The target is a response regulator from Acetobacteraceae.

Target sequence: MQGEARPLALIVEDEALLALLVEDLLVAEGFDTSIATTGAEATTSATAAGQITVAVVNLRLGSDLAGQRIIRALRQQIPDLPVVVMTGFGADAPQADLRGLGWPTMRLAKPGGYPELAAAIWEVIDQAHTGRRPEAGRRAADQIGAA

Starting binder: GQEEELRHVLRLAREDLGFDEDELREFLRELRELMRELYPGEEEPDIEFYREYARIARRFLERMIERARQ

Backbone model:
Amino acid sequence: MQGEARPLALIVEDEALLALLVEDLLVAEGFDTSIATTGAEATTSATAAGQITVAVVNLRLGSDLAGQRIIRALRQQIPDLPVVVMTGFGADAPQADLRGLGWPTMRLAKPGGYPELAAAIWEVIDQAHTGRRPEAGRRAADQIGAA
Amino acid sequence: GQEEELRHVLRLAREDLGFDEDELREFLRELRELMRELYPGEEEPDIEFYREYARIARRFLERMIERARQ
Repeated sequence: MQGEARPLALIVEDEALLALLVEDLLVAEGFDTSIATTGAEATTSATAAGQITVAVVNLRLGSDLAGQRIIRALRQQIPDLPVVVMTGFGADAPQADLRGLGWPTMRLAKPGGYPELAAAIWEVIDQAHTGRRPEAGRRAADQIGAA
Repeated sequence: GQEEELRHVLRLAREDLGFDEDELREFLRELRELMRELYPGEEEPDIEFYREYARIARRFLERMIERARQ
């Protein structure tokens, strides 16, 4: 489309197959994408792009919870960056505690979350634009950091 | 090899994407066909396999969404 830039999504995922799946889902929604497999790549992409609309972040990168640190770093550059977090941890697990990472943040559980990704992306983008805080308790996606 | 890679991508489909046993069997069938089509000489899979894998996986996810809405 001449004259209108497509929104850019940053995908932070070190498993190539999953990163390409997320890319395909987001391209189907009209996004350009950038894939980062490390925190350094993610922050470099955010600095270079300057216009990231949303990030999809796998909470576990490698053997630790690098995703939390990456979200914090991205939000130092882009404070209201909409973020969707993919995680295999249950909501009550300490590893799934994303409080304090900022808003808007939505968590999608693995395995069931990939079908919900498109809706979650648009929801966090809408939250960032309007400031609206959704009601708590969505089963497929949890609102994180609203406080 | 090819079989090790198929086991890896099936593990991801089960654990990360939530495919059930019937879906995994159908998915494996499609991936074997893809592997034969792209790599008839039993070459190691490359990025093209992963791109096609992602497209196939998306079709399965879309069907899962449609069935849940009904």

All structures and binding outcomes here are computer predictions, ranked by how a model scores the interface, and none is measured.

What does R14E+G18N+Y50R do to the starting binder? Binder R14 (helix 1) and G18 (a loop) graze target P111, while Y50 (helix 3) rests on target L17 and L20.

Prediction: The mutant scores far below the start, with no reliable binding pose. Putting a charge against two leucines may be costly, but the three substitutions cannot be separated.

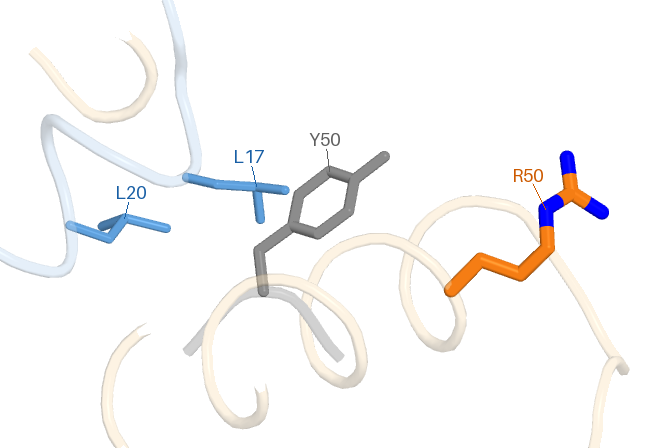
Y50R, overlaid on the earlier pose near target L17 and L20, with the old side chain gray, the new orange and target residues blue. In every panel, a dashed line is a polar contact in that particular model; the description keeps to bonds found in a majority of the models.

How does E42G fare? This binder loop glutamate has no lasting contact with the target.

Prediction: The score is essentially unchanged, and the start remains the current lead. Glycine makes no lasting contact either, which probably explains the tolerance.

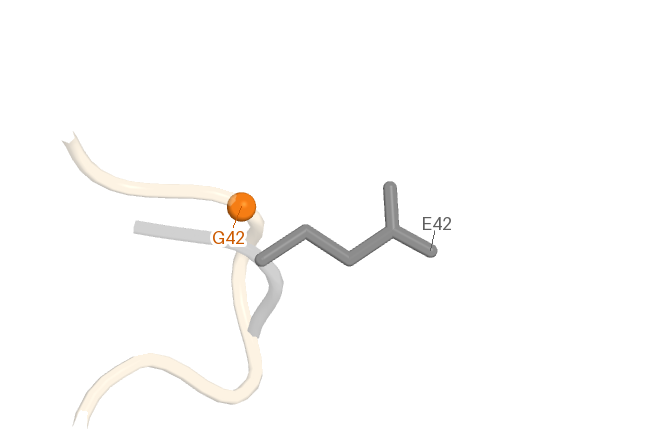
E42G, with no target residue close enough to draw.

What follows from D16T? Binder D16, in helix 1, lies against target L18 and forms a salt bridge with target K110.

Prediction: The complex is predicted to be greatly destabilized, and the binder cannot be placed with confidence. Threonine is neutral, so losing the charge pair is a likely cause.

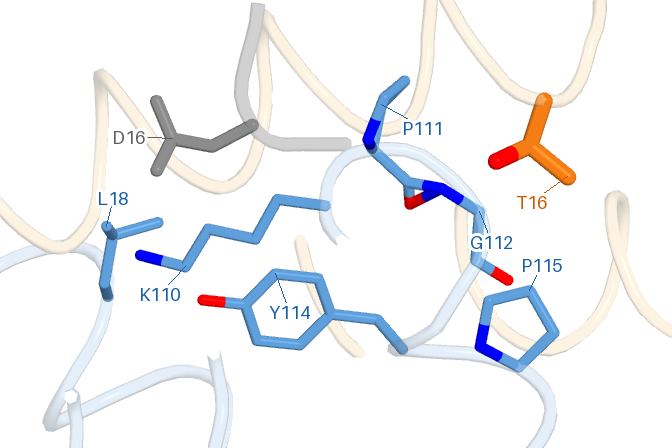
D16T on the earlier pose, with target L18, K110, P111, G112, Y114 and P115.

What about R14L alone? Binder R14 only brushes target P111.

Prediction: This mutant is far inferior by the score and has no dependable pose. So slight a contact does not explain so large a drop.

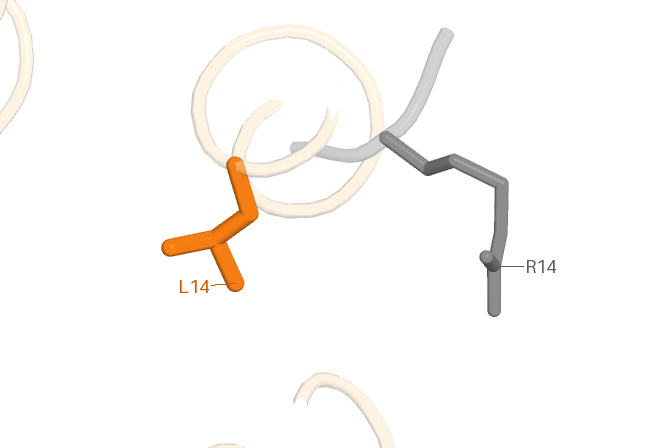
R14L on the earlier pose, with no target residue in drawing range.

Where does E5V+E23D+I65V rank? Binder E5 (helix 1) grazes target L17, binder E23 (helix 2) has no persistent contact, and binder I65 (helix 3) sits on target P115.

Prediction: It scores far above the start and becomes the current lead. V65 still meets target P115, V5 and D23 make no steady contact, and binder R51 loses its salt bridge to target E23. These contacts do not explain the gain, and no single substitution can be credited.

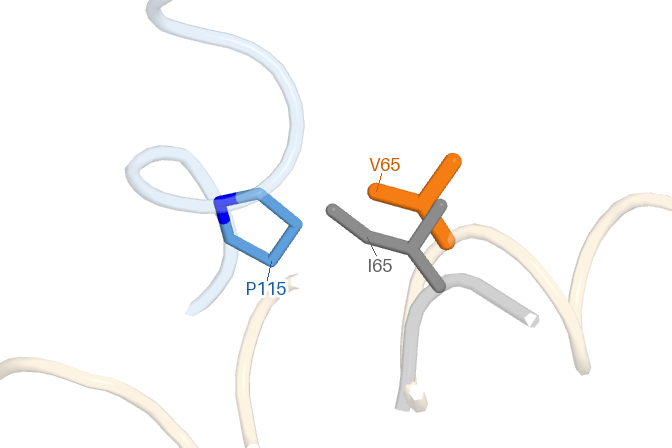
I65V beside target P115.

How does H8Y+D16Y+A54I compare with the current lead? Binder H8 (helix 1) hydrogen-bonds to target E15 and touches target L17, D16 pairs with target K110, and A54 (helix 3) meets target D24.

Prediction: It falls far below, without a credible pose. All three side chains grow and the salt bridge is forfeited, so crowding and lost charge are both plausible.

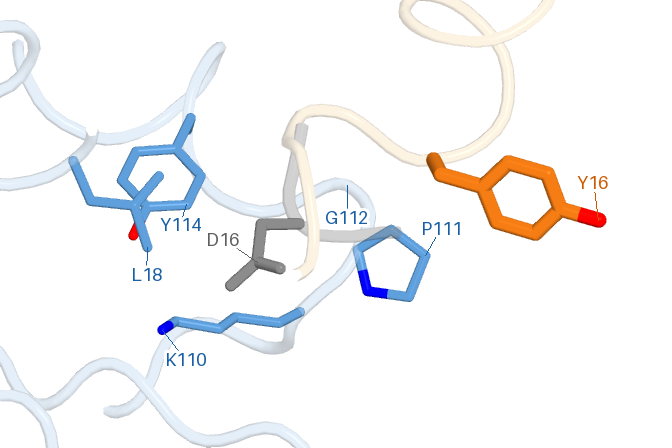
D16Y on the earlier pose, with target L18, K110, P111, G112 and Y114.

What is the effect of D16E+Y50H+L61A? Binder D16 contacts target L18 and K110, Y50 covers target L17 and L20, and L61 (helix 3) nestles among target L21, L25, Y114 and P115.

Prediction: By the score, it is much inferior. E16 keeps the packing and salt bridge, but H50 reaches only target L17, and A61 merely skims target P115. Lost hydrophobic packing is the likeliest reason.

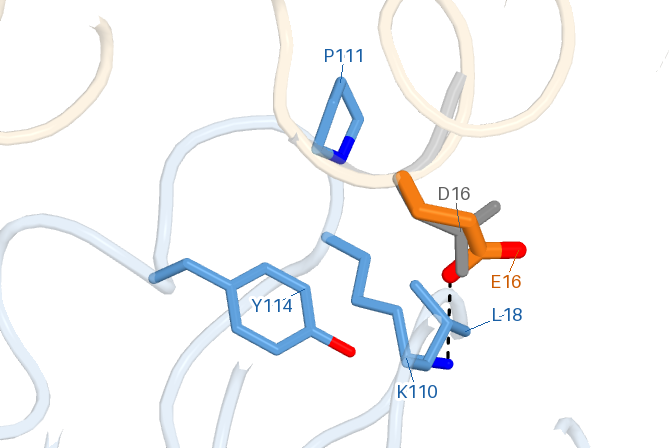
D16E with target L18, K110, P111 and Y114.

What happens with L12P? Binder L12, in helix 1, presses against target E15, L17 and L18.

Prediction: Strong destabilization is predicted, and no convincing pose emerges. Proline lacks the backbone NH that helices use for hydrogen bonding, so it probably distorts this stretch.

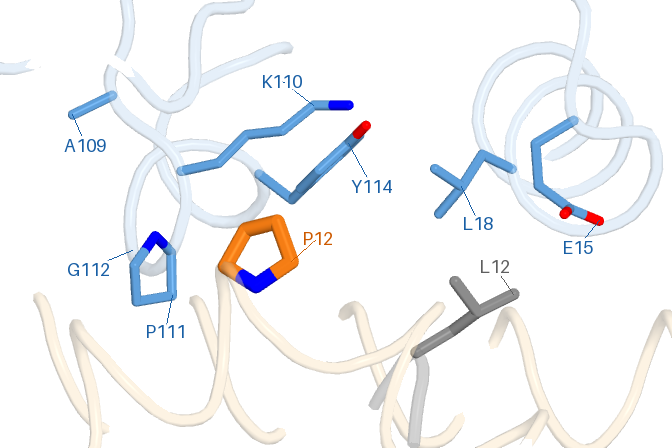
L12P on the earlier pose, with target E15, L18, A109, K110, P111, G112 and Y114.

How does L12Y+R14F+L61F score? Binder L12 meets target E15, L17 and L18, R14 grazes target P111, and L61 contacts target L21, L25, Y114 and P115.

Prediction: It lands far below the current lead, its placement uncertain. The rings may be too bulky for the leucine sites, though replacing R14 was already costly alone.

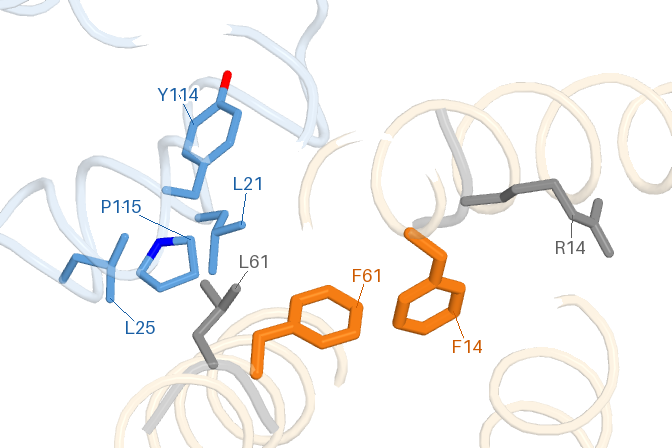
L61F and R14F on the earlier pose, with target L21, L25, Y114 and P115.

What comes of G18P+R55N+A57Y? Binder G18 lightly touches target P111 and G112, while R55 and A57, in helix 3, brush target D24 and L21 respectively.

Prediction: The mutant is greatly inferior by the score and lacks a trustworthy pose. Proline could strain the loop, or tyrosine could crowd the interface.

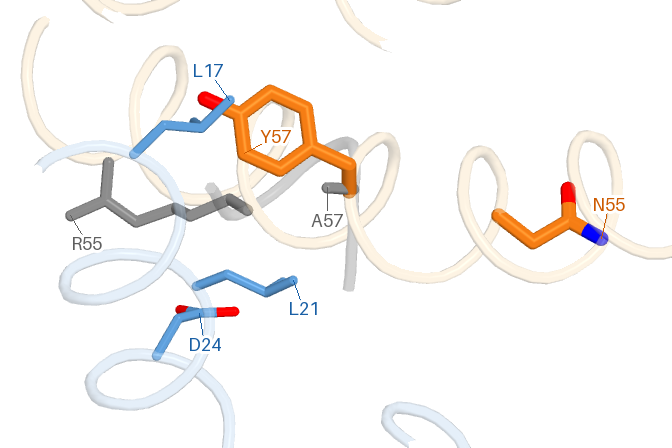
A57Y and R55N with target L17, L21 and D24.

What does Y53N do? Binder Y53, in helix 3, lies on target L17 and hydrogen-bonds to its backbone.

Prediction: It is predicted to destabilize the complex severely, leaving the pose unresolved. Asparagine is polar and a poor helix former, which may suit a helical site facing leucine badly.

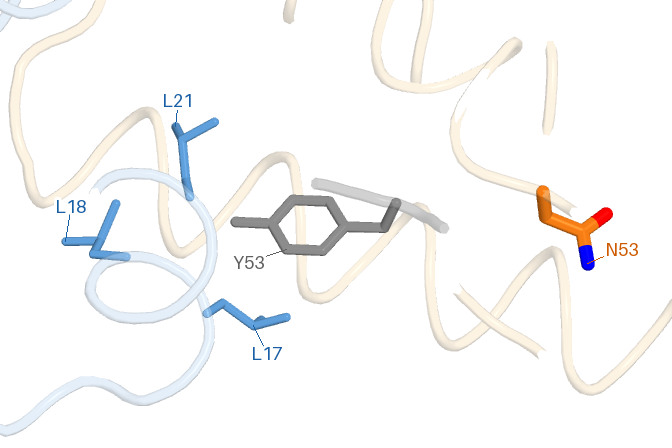
Y53N on the earlier pose, with target L17, L18 and L21.

Where does A54G+L61G+M64R stand? In binder helix 3, A54 touches target D24, L61 meets target L21, L25, Y114 and P115, and M64 rests on target P115.

Prediction: It scores far lower, with no reliable placement. Two glycines probably loosen the helix and remove packing, while arginine brings charge to a nonpolar contact.

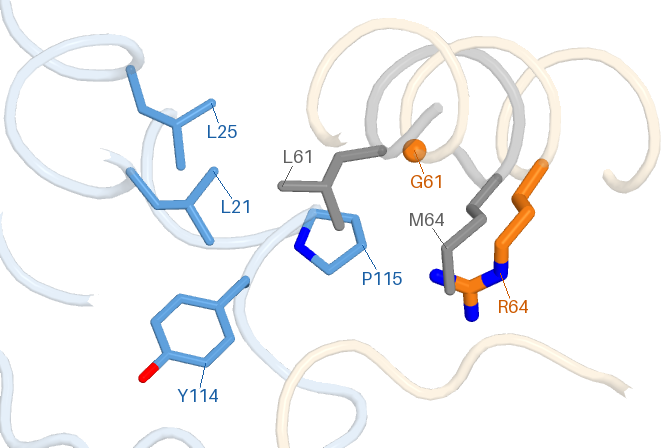
L61G and M64R with target L21, L25, Y114 and P115.

And Y50Q? The ring of binder Y50 spans target L17 and L20.

Prediction: The score puts it far beneath the current lead, and its pose is doubtful. Glutamine presumably cannot supply the broad surface that tyrosine offers, consistent with the mutants carrying arginine or histidine here.

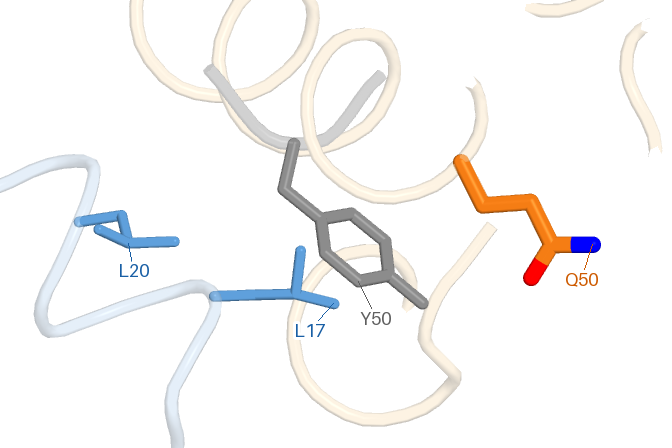
Y50Q on the earlier pose, with target L17 and L20.

What changes with L17I? The binder's own L17, in helix 1, contacts target L21 and Y114.

Prediction: Far superior by the score, this mutant becomes the current lead. I17 keeps both contacts, adds target L18 and forms a backbone-to-backbone hydrogen bond with target G112. Branching nearer the backbone seems to fit this hydrophobic patch better.

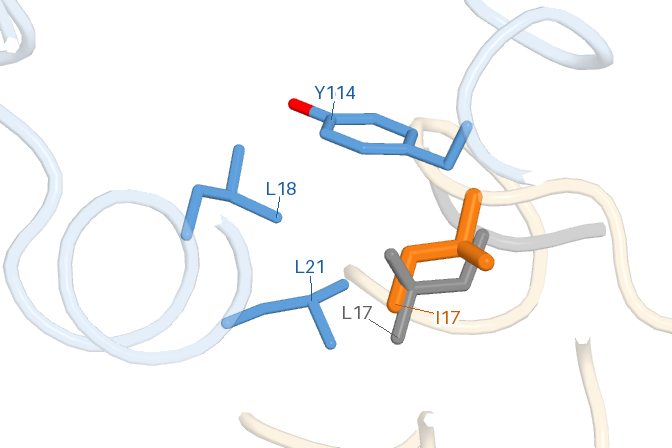
L17I with target L18, L21 and Y114.

How does H8R+L12R+M64R perform? Binder H8 hydrogen-bonds to target E15 and touches target L17, L12 meets target E15, L17 and L18, and M64 contacts target P115.

Prediction: It scores below the current lead. R8 loses the hydrogen bond, R12 loses target L18, R64 has no steady contact, and binder I17 no longer bonds to target G112. Arginines appear to suit these largely nonpolar surroundings poorly, despite the nearby glutamate.

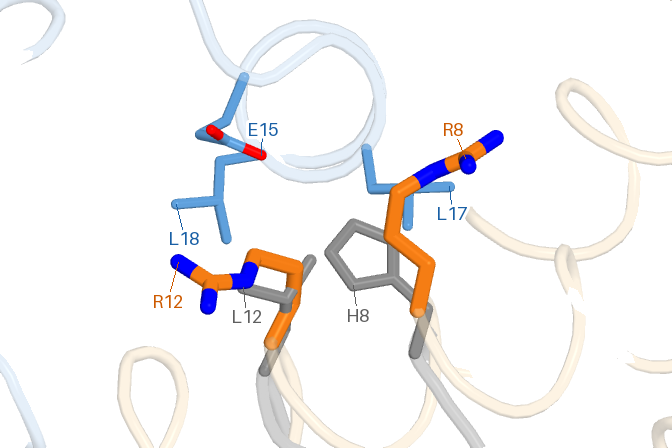
L12R and H8R with target E15, L17 and L18.

What results from Y53A? Binder Y53 leans on target L17 and hydrogen-bonds to its backbone.

Prediction: The substitution is predicted to stabilize the complex and is carried forward. A53 hardly touches target L17, but binder D16, Y50 and A54 gain packing against target K110, A16 and L20 respectively. Binder H8 loses target L17, Y50 loses target L20, and I17 loses its bond to target G112. Unlike asparagine, alanine favors helices, and its small size may let its neighbors settle differently.

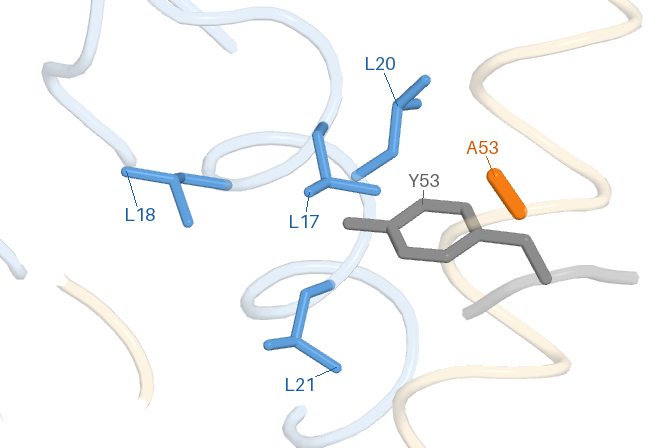
Y53A with target L17, L18, L20 and L21.

How does E15D rank? The binder's E15, in helix 1, skims target K110 and P111.

Prediction: It scores about level with the current lead and is not kept. Aspartate retains the charge and the same faint contacts, probably why little changes.

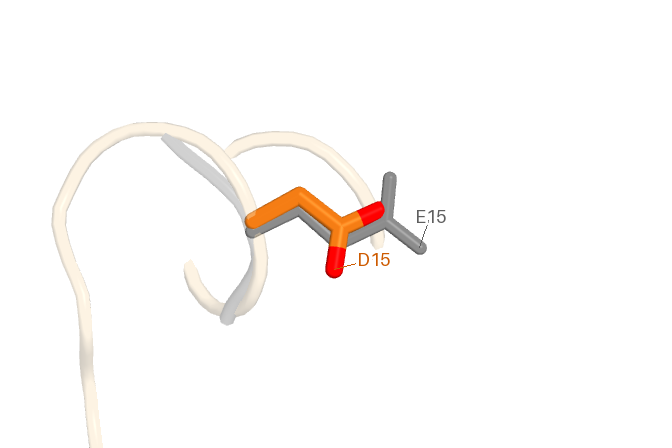
E15D, with no target residue near enough to show.

What does L12V bring? Binder L12 lies across target E15, L17 and L18.

Prediction: The score barely moves, so L12 stays. Valine keeps all three contacts. Binder H8 gains packing on target E15 and I17 regains its bond to target G112, while I17 loses target Y114 and Y50 loses target L17. These shifts may cancel out.

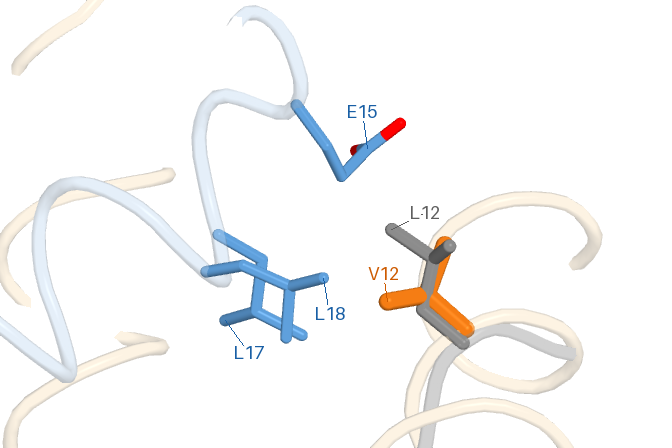
L12V with target E15, L17 and L18.

How does R55K compare? Binder R55 makes only glancing contact with target D24.

Prediction: The two score alike, and the current lead stands. Lysine keeps the positive charge and the marginal contact, so it appears interchangeable here.

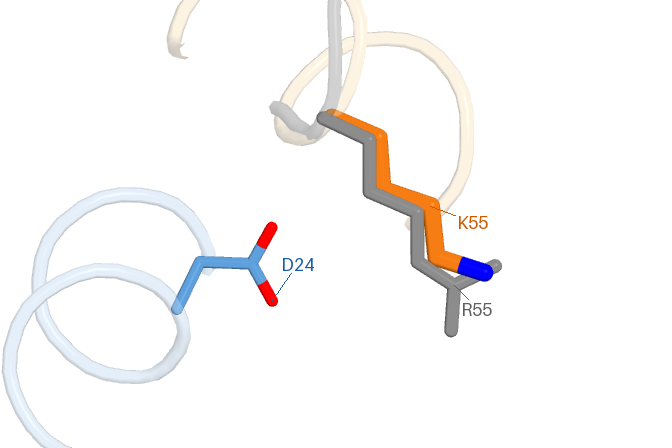
R55K beside target D24.

The best design overall carries E5V+L17I+E23D+Y53A+I65V. It scores far above the start, and its interface is predicted with confidence.

Final binder: GQEEVLRHVLRLAREDIGFDEDDLREFLRELRELMRELYPGEEEPDIEFYREAARIARRFLERMVERARQ

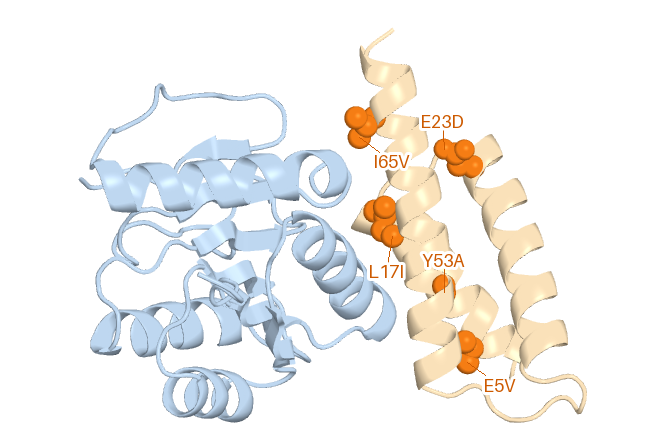
The final complex, with the target pale blue, the binder pale orange and side chains that differ from the start as orange spheres.

The predictions favor a binder whose helices 1 and 3 cover the target's hydrophobic surface. In helix 1, V9 meets target L17, leucine or valine at 12 covers target L17 and L18, and isoleucine at 17 reaches target L18, L21 and Y114. In helix 3, I47 meets target L20, tyrosine at 50 covers target A16 and L17, and A54 fits against target L20 and L21, with alanine also preferred at 53. Binder L61 contacts target L25, Y114 and P115, and V65 shares that proline. Polar partners complete the modelled interface: binder H8 with target E15, acidic D16 with target K110, and basic R58 with target D24.

The predictions disfavor a neutral residue at binder position 16, proline at 12, glutamine at 50, asparagine at 53 and, for unclear reasons, replacing R14. Judging only from combined substitutions, they also argue against shrinking or enlarging L61 and against placing arginines on the hydrophobic face.